Computational redesign of a nanobody against a DUF6527 family protein

The target was a DUF6527 family protein from Gammaproteobacteria, numbered, like the binder, sequentially along the chain shown: MADVIRVDGPRASFTCPGCKARHTIMIAPSRPGTPVWTWNGRKDQPTFKPSILVTGTWPITDDEADRIMAGEKIEPEPFRCHSFVTDGRIRFLSDCTHEMAGETVDLVPEARP
The binder was a nanobody, and the starting design was: QVQLQESGGGLVQAGGSLRLSCAVSGSDSNIVEMDWYRQAPGKQRELVASLYLDGTTEYADSVKGRFTITRDNAKNTVYLQMNSLKPEDTAVYYCHALALDSTSGYSLGAYWGQGTQVTVSS

Backbone model:
Amino acid sequence: MADVIRVDGPRASFTCPGCKARHTIMIAPSRPGTPVWTWNGRKDQPTFKPSILVTGTWPITDDEADRIMAGEKIEPEPFRCHSFVTDGRIRFLSDCTHEMAGETVDLVPEARP
Amino acid sequence: QVQLQESGGGLVQAGGSLRLSCAVSGSDSNIVEMDWYRQAPGKQRELVASLYLDGTTEYADSVKGRFTITRDNAKNTVYLQMNSLKPEDTAVYYCHALALDSTSGYSLGAYWGQGTQVTVSS
């Protein structure tokens, strides 16, 4: 069974299919005040607790970048990615702002040399 | 809130060098990861380089040995030094930060810059 997360010291990371970006959380202490998720110890079927909430702004599109470089003012769109990771599956809550809101999918294996 | 502004892009000949800068402002004390992504026309965005809170770095295989990510804490700026540039490095380069959200202690803020164009001519 292929690993779907990578663990480096106190960090666990995976590719989020909703955000199309890597999410990195702490699974062991590193700095005072840094939150630590519990991890079931499995890389092929990870479970993290509690949920993972990622907020921010959507990355600009190529078209929006061209318009900004031409001097147009564009306000970034806010985004929200709220999920549970259980036994290697990611369940997106309905408050996500991306296309996978409300869906549950398998995490994809990390491709690292 | 974290705000990111890239600069340093431009046109460069193959084999040349370029240094991208990402100025970080706002509430940046909770940043746990800084990254550079790039997106070429018609391709998916790809992770290029990462700098973690503990100073550890990672690189995509396609740029290992050529690119270096660093941070200058005094200037609150993250750099991507790009050496031995190739035409396939042509892309818009985006700075990205993951920071802890102050609300529950179990959330992350993801912040993107607006991007800077790098064009490598043959």
All structures and all judgements of stronger, weaker or unchanged binding were computed, not measured.

Step 1 combined L98I and S107P, both in CDR3 of the binder. Leu98 had packed against Thr24 of the target, and Ser107 against the target's Leu53. The pair was predicted to render the binder less potent at binding the target, so the starting design remained the best design so far. Neither new side chain could be placed reliably, so the contacts do not explain the loss. Proline restricts the backbone, which may have disturbed the loop, but the two changes were not separated.

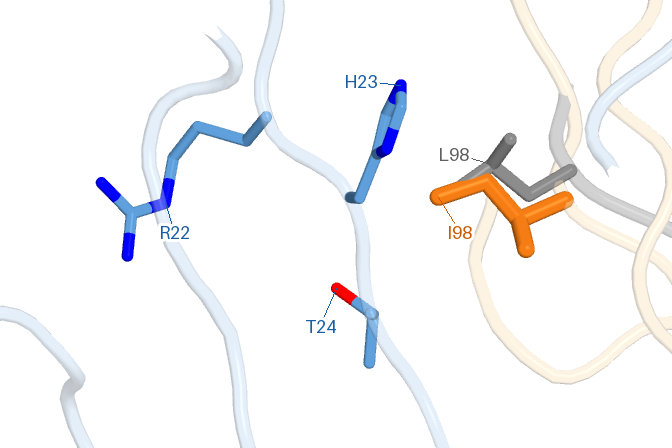
L98I, with target residues Arg22, His23 and Thr24; the old side chain is gray, the new one orange and the target's residues blue. Throughout, dashed lines are the polar contacts of just the one model drawn; some don't hold up in repeat predictions, and the text doesn't count them.

Step 2 tested L53S in CDR2. The binder's Leu53 had packed against Arg31 of the target. When evaluated, this binder was predicted to bind as strongly as the best design so far, and the change was not carried forward. Ser53 kept no lasting contact with the target, while the side chain of the binder's Arg45 gained a hydrogen bond to the backbone of Cys19. Leucine cannot pair with arginine's charge, so its contact was probably worth little.

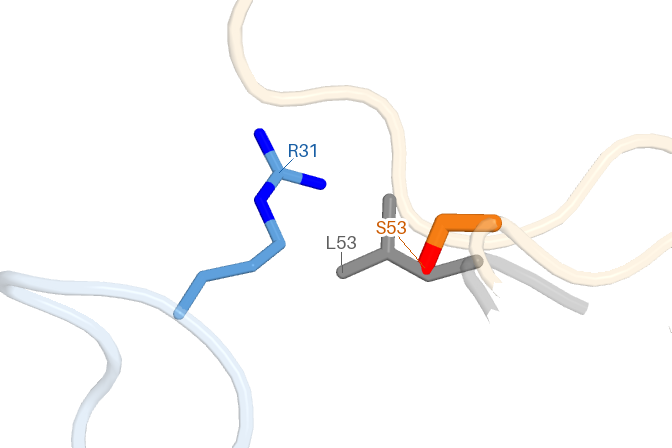
L53S, with target residue Arg31.

Step 3 combined D54I and T56H in CDR2. Asp54 had formed a salt bridge with the target's Arg11, and Thr56 had touched the same arginine only slightly. Predicted binding stayed level with both changes in place, and neither was kept. The model gave no dependable position for either new side chain. Losing a negative charge opposite an arginine would normally be expected to cost something, and the contacts do not show what made up for it.

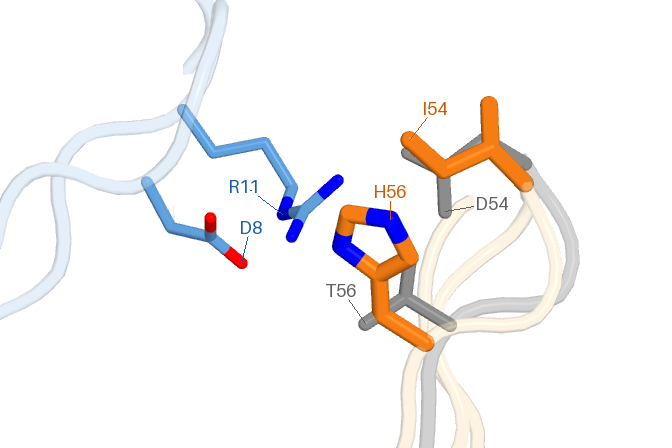
T56H and D54I, with target residues Asp8 and Arg11.

Step 4 combined Y52W in CDR2 with Y106E in CDR3. Tyr52 had packed against Arg11 of the target and hydrogen-bonded to its Arg22; Tyr106 had packed against Pro35, Trp37 and Pro50. Versus the best design so far, the pair was predicted to bind worse, and it was dropped. Both new side chains were poorly resolved in the model. A charged glutamate is probably a poor substitute for an aromatic ring among proline and tryptophan, though the share owed to Y52W is unknown.

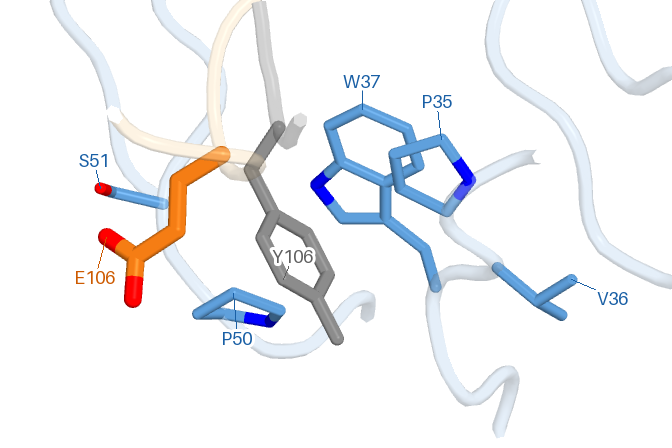
Y106E, with target residues Pro35, Val36, Trp37, Pro50 and Ser51.

Step 5 tested G109I, a single change in CDR3. Gly109 had made only slight contact with the target's Thr55. The change was predicted to leave the binder binding the target more tightly, and it was carried forward. Ile109 made light contact with Thr55 and Gly56, while the binder's Gln114 lost its packing against Ile60. So small a difference in contacts hardly accounts for the gain; a branched side chain in place of flexible glycine may have steadied the loop.

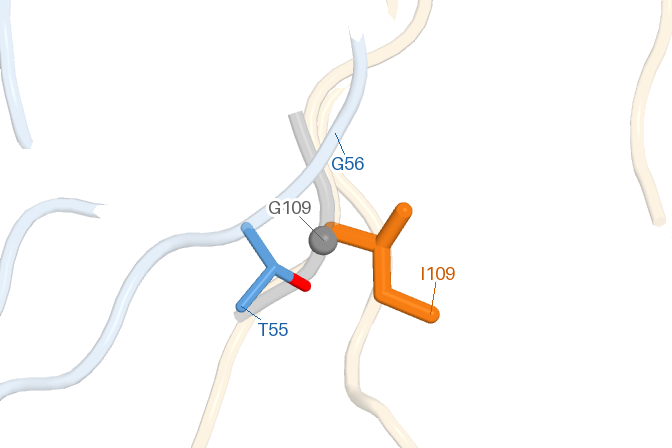
G109I, with target residues Thr55 and Gly56.

Step 6 tested A110L, next to the new Ile109 in CDR3. Ala110 had shared a backbone-to-backbone hydrogen bond with Thr55 of the target. The variant was predicted to be affinity-preserving, and the best design so far stayed as it was. Leu110 kept the backbone bond and packed against Val54, and the neighboring Leu108 gained packing against the target's His23, Ile25 and Trp37. The contacts do not explain why this extra packing brought no predicted benefit.

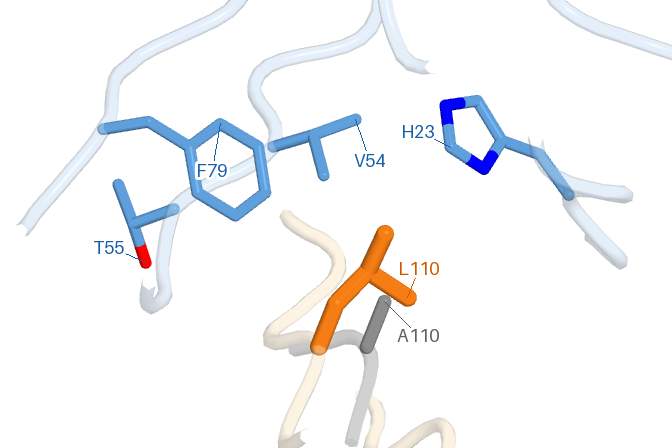
A110L, with target residues His23, Val54, Thr55 and Phe79.

Step 7 combined L53S in CDR2 with L100F in CDR3. The binder's Leu53 had packed against the target's Arg31, and Leu100 against Thr34 and Pro35. Together the changes were predicted to render the binder far more potent at binding the target, and both were carried forward. Phe100 kept the contacts with Thr34 and Pro35 and added Met26 and Trp37, while Ser53 only grazed Arg31. The binder's Tyr37 also packed against Ala21. The larger aromatic ring probably suited this greasy surface better. L53S alone had been predicted neutral in step 2, which points toward L100F, although L100F was not tested by itself.

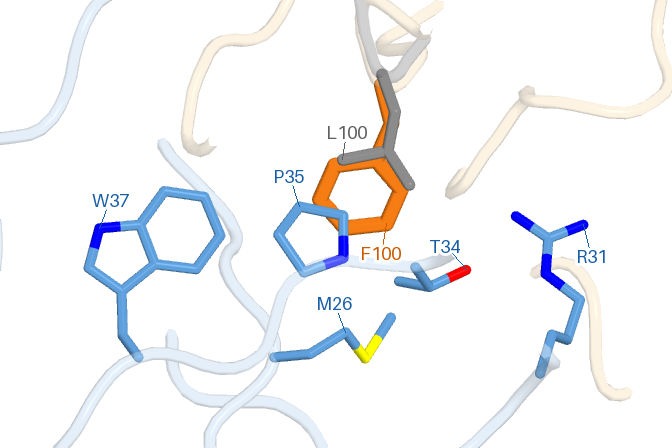
L100F, with target residues Met26, Arg31, Thr34, Pro35 and Trp37.

Step 8 combined V32I in CDR1 with S107G in CDR3. Val32 had packed against Met26 of the target, and Ser107 against its Leu53. When evaluated, this binder was predicted to bind about as strongly as the best design so far, and the changes were not kept. Ile32 still packed against Met26, while Gly107 touched Leu53 only lightly. Valine and isoleucine are similar in size and polarity, which fits the small effect.

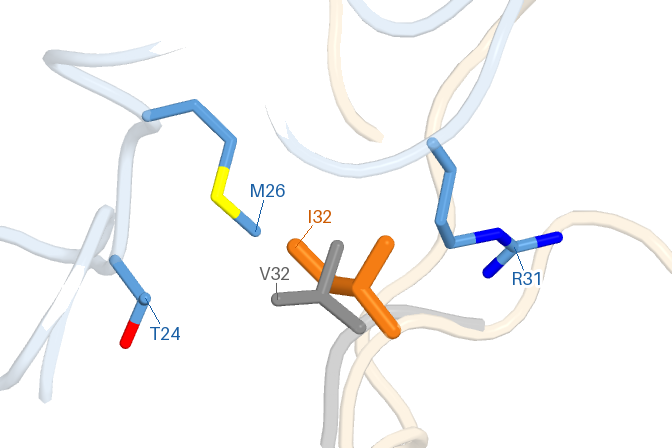
V32I, with target residues Thr24, Met26 and Arg31.

Step 9 combined S107I and A110L in CDR3. Ser107 had packed against the target's Leu53, and Ala110 had held its backbone bond with Thr55. Predicted binding dropped sharply with both changes, and they were discarded. Ile107 still packed against Leu53, and Leu110 kept the backbone bond while packing against Val54 and Phe79. The side chain of Tyr106 gained a hydrogen bond to the backbone of Val36, but Tyr37 lost its packing against Ala21. A110L alone had been predicted neutral in step 6, so suspicion falls on the bulkier residue at 107 or on the combination.

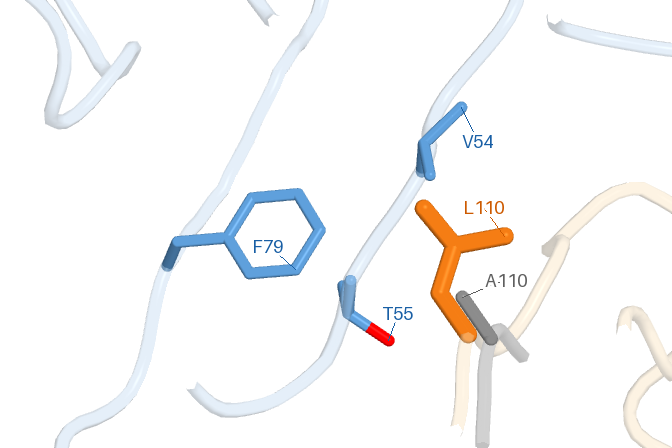
A110L, with target residues Val54, Thr55 and Phe79.

Step 10 combined N30D in CDR1 with I109N in CDR3. Asn30 had made slight contact with the target's Arg31, and Ile109 with Thr55 and Gly56. Versus the best design so far, this pair was predicted to bind far worse, and it was rejected. Asp30 still only brushed Arg31. Asn109 formed a hydrogen bond to Thr55, Val32 packed against Thr24, and the framework residue Tyr94 lost its packing against Pro59. The polar asparagine may have been a poor replacement for greasy isoleucine despite its new bond, but N30D was not separated from it.

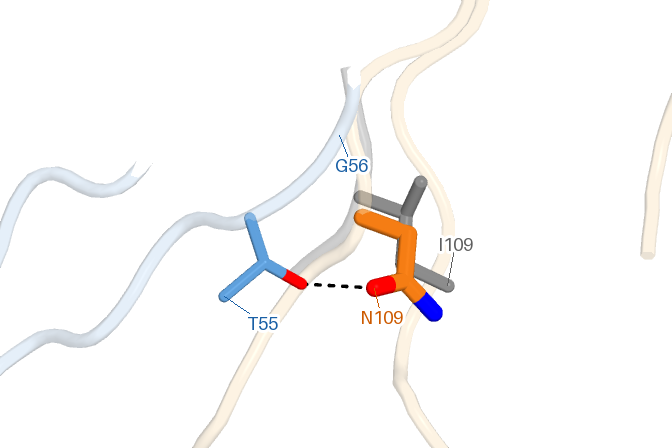
I109N, with target residues Thr55 and Gly56.

Step 11 combined S104R and G105P in CDR3. Neither Ser104 nor Gly105 had kept a lasting contact with the target. The pair was predicted to leave the binder binding the target more tightly, and both changes were carried forward. Arg104 sat near the target's Arg80, a pairing of like charges that would not itself favor binding. Pro105 made no lasting contact, but the next residue, Tyr106, gained a backbone-to-backbone hydrogen bond with the target's Leu53. Proline's rigidity may have helped hold the loop in place, though neither change was isolated.

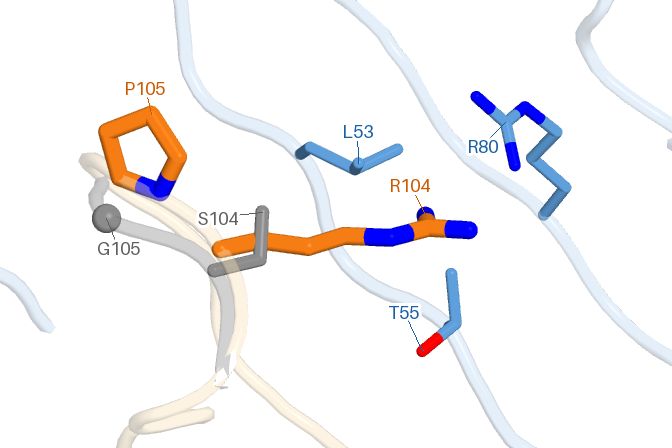
S104R and G105P, with target residues Leu53, Thr55 and Arg80.

Step 12 combined R104H and Y106K in CDR3. Arg104 had sat near the like-charged Arg80 of the target; Tyr106 had packed against Pro35, Trp37 and Pro50 and shared a backbone bond with Leu53. The variant was predicted to be affinity-lowering, and the best design so far was retained. His104 had no lasting contact. Lys106 packed against Pro35, Val36, Trp37 and Pro50, and its side chain hydrogen-bonded to the backbone of Val36, but the backbone bond with Leu53 was gone. Lysine also lacks the aromatic ring that tyrosine offers this surface, which may have contributed.

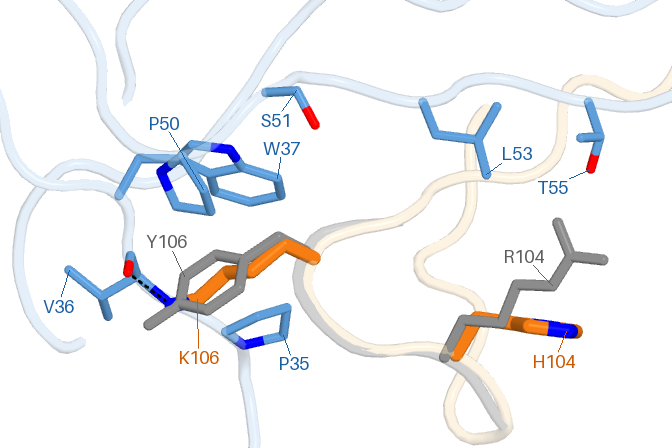
Y106K and R104H, with target residues Pro35, Val36, Trp37, Pro50, Ser51, Leu53 and Thr55.

Step 13 combined D28I in CDR1 with Y59W in CDR2. Neither Asp28 nor Tyr59 had kept a lasting contact with the target. The changes were predicted to render the binder more potent at binding the target, and both were carried forward. Ile28 still made no lasting contact, while Trp59 lightly touched Pro113. Elsewhere, Val32 packed against Thr24, Tyr52 packed against Arg22, and Trp112 moved its packing from Pro59 to Ala21; Glu58 lost its packing against Arg6, and Tyr94 its packing against Pro59. Tryptophan's larger ring may suit the proline, but the contacts do not settle which change mattered.

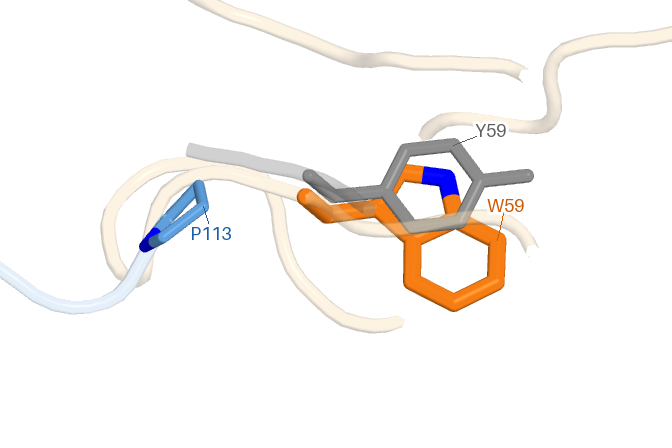
Y59W, with target residue Pro113.

Step 14 combined D35W in CDR1 with S107I in CDR3. Asp35 had formed a salt bridge with the target's Arg22, and Ser107 had packed against Leu53. When evaluated, this binder was predicted to bind far more weakly than the best design so far, and the changes were abandoned. Trp35 packed against Arg22, and Ile107 against Leu53. Glu33 lost its own salt bridge with Arg22 but packed against Thr24, and the side chain of Arg45 lost its hydrogen bonds to the backbone of Cys19 and Lys20. Ser53 gained a hydrogen bond to Arg11, and Tyr94 packed against Pro59. Arg22 was left without its acidic partners, a likely part of the cost.

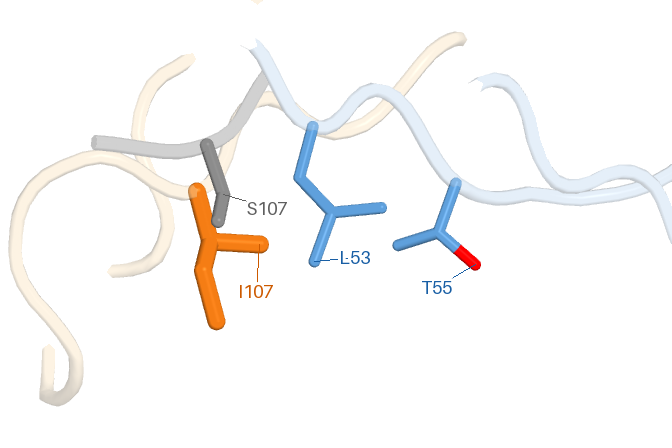
S107I, with target residues Leu53 and Thr55.

Step 15 combined E33K in CDR1 with S50T in CDR2. Glu33 had formed a salt bridge with Arg22 of the target and a hydrogen bond to Thr24; Ser50 had hydrogen-bonded to Arg22. Predicted binding stayed level, and neither change was kept. The side chain of Lys33 hydrogen-bonded to the backbone of Arg22, and Lys33 also bonded to and packed against Thr24. Thr50 had no lasting contact. Asp35 lost its salt bridge with Arg22, Tyr52 its packing there, and Trp112 its packing against Ala21. The new hydrogen bonds may have offset some of these losses, but the contacts do not fully explain the level result.

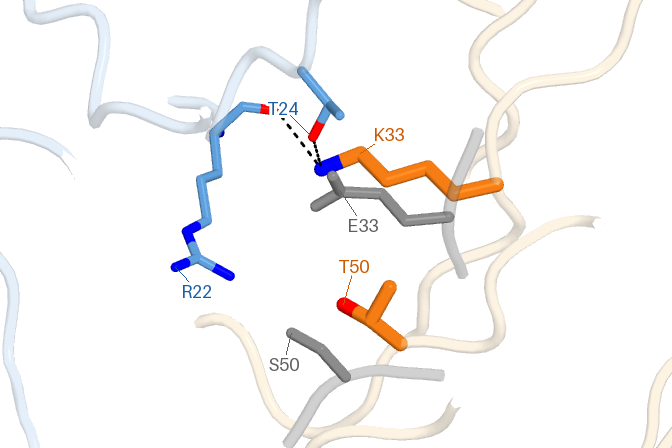
E33K and S50T, with target residues Arg22 and Thr24.

Step 16 combined S107I and L108G in CDR3. Ser107 had packed against the target's Leu53; Leu108 had shared backbone bonds with Leu53 and Thr55 and packed against Val54. Versus the best design so far, the pair was predicted to bind worse, and it was not adopted. Ile107 kept the contact with Leu53. Gly108 kept the backbone bonds, and its backbone also hydrogen-bonded to Thr55, but the packing against Val54 was gone. The side chain of Tyr106 gained a bond to the backbone of Val36, Trp112 moved from Ala21 to Pro59, Arg45 lost its bond to the backbone of Lys20, and Arg104 no longer sat near Arg80. Glycine has no side chain with which to replace leucine's greasy contact, a plausible part of the loss.

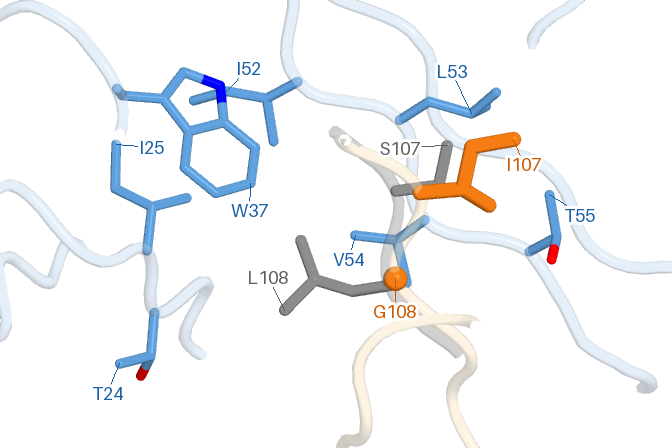
L108G and S107I, with target residues Thr24, Ile25, Trp37, Ile52, Leu53, Val54 and Thr55.

The overall best was the design from step 13, predicted to bind far better than the starting design. It carried D28I, L53S, Y59W, L100F, S104R, G105P and G109I: QVQLQESGGGLVQAGGSLRLSCAVSGSISNIVEMDWYRQAPGKQRELVASLYSDGTTEWADSVKGRFTITRDNAKNTVYLQMNSLKPEDTAVYYCHALAFDSTRPYSLIAYWGQGTQVTVSS

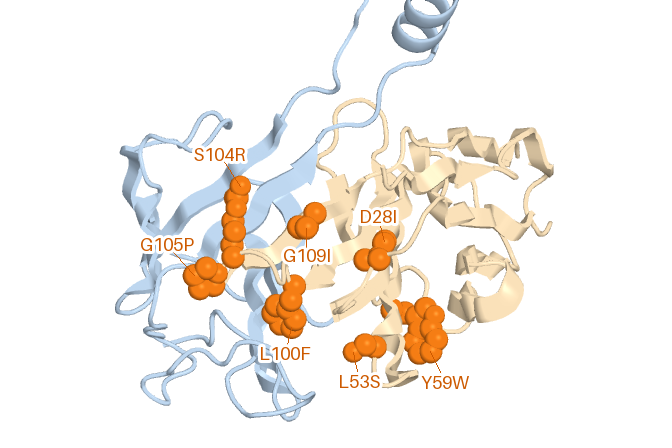
The whole final complex, with the target in pale blue, the binder in pale orange and the side chains that differ from the start as orange spheres.

The predictions favor a binder that meets this target in two ways. Toward the target's Arg6, Arg11 and Arg22, the final model places acidic side chains at 33, 35, 54 and 58, helped by Tyr52 and Ser50. Keeping Asp35 looks prudent, since its loss, alongside S107I, came with a large predicted drop. Positions 33 and 54 seem more forgiving, as changes there, each made with a second change, were predicted neutral; position 58 was never varied.

Toward the greasy surface around Met26, Pro35, Trp37 and Pro50, the predictions favor aromatic rings in CDR3: phenylalanine at 100 and tyrosine at 106. Glutamate and lysine at 106 both came with predicted losses, though always beside another change. Leucine at 108 packs against Val54 while its backbone pairs with the target's strand, and glycine there looks unpromising. Isoleucine at 109 has the clearest support, having been predicted to improve on glycine by itself.

Position 107 is best kept small: isoleucine there accompanied a predicted loss in every pairing tried, as did proline in its one trial, whereas glycine was tolerated. Leucine at 110 added contacts without any predicted gain. The paired changes at 104 and 105, and at 28 and 59, are worth keeping together, because their separate contributions remain unknown. More contacts alone did not reliably bring stronger predicted binding.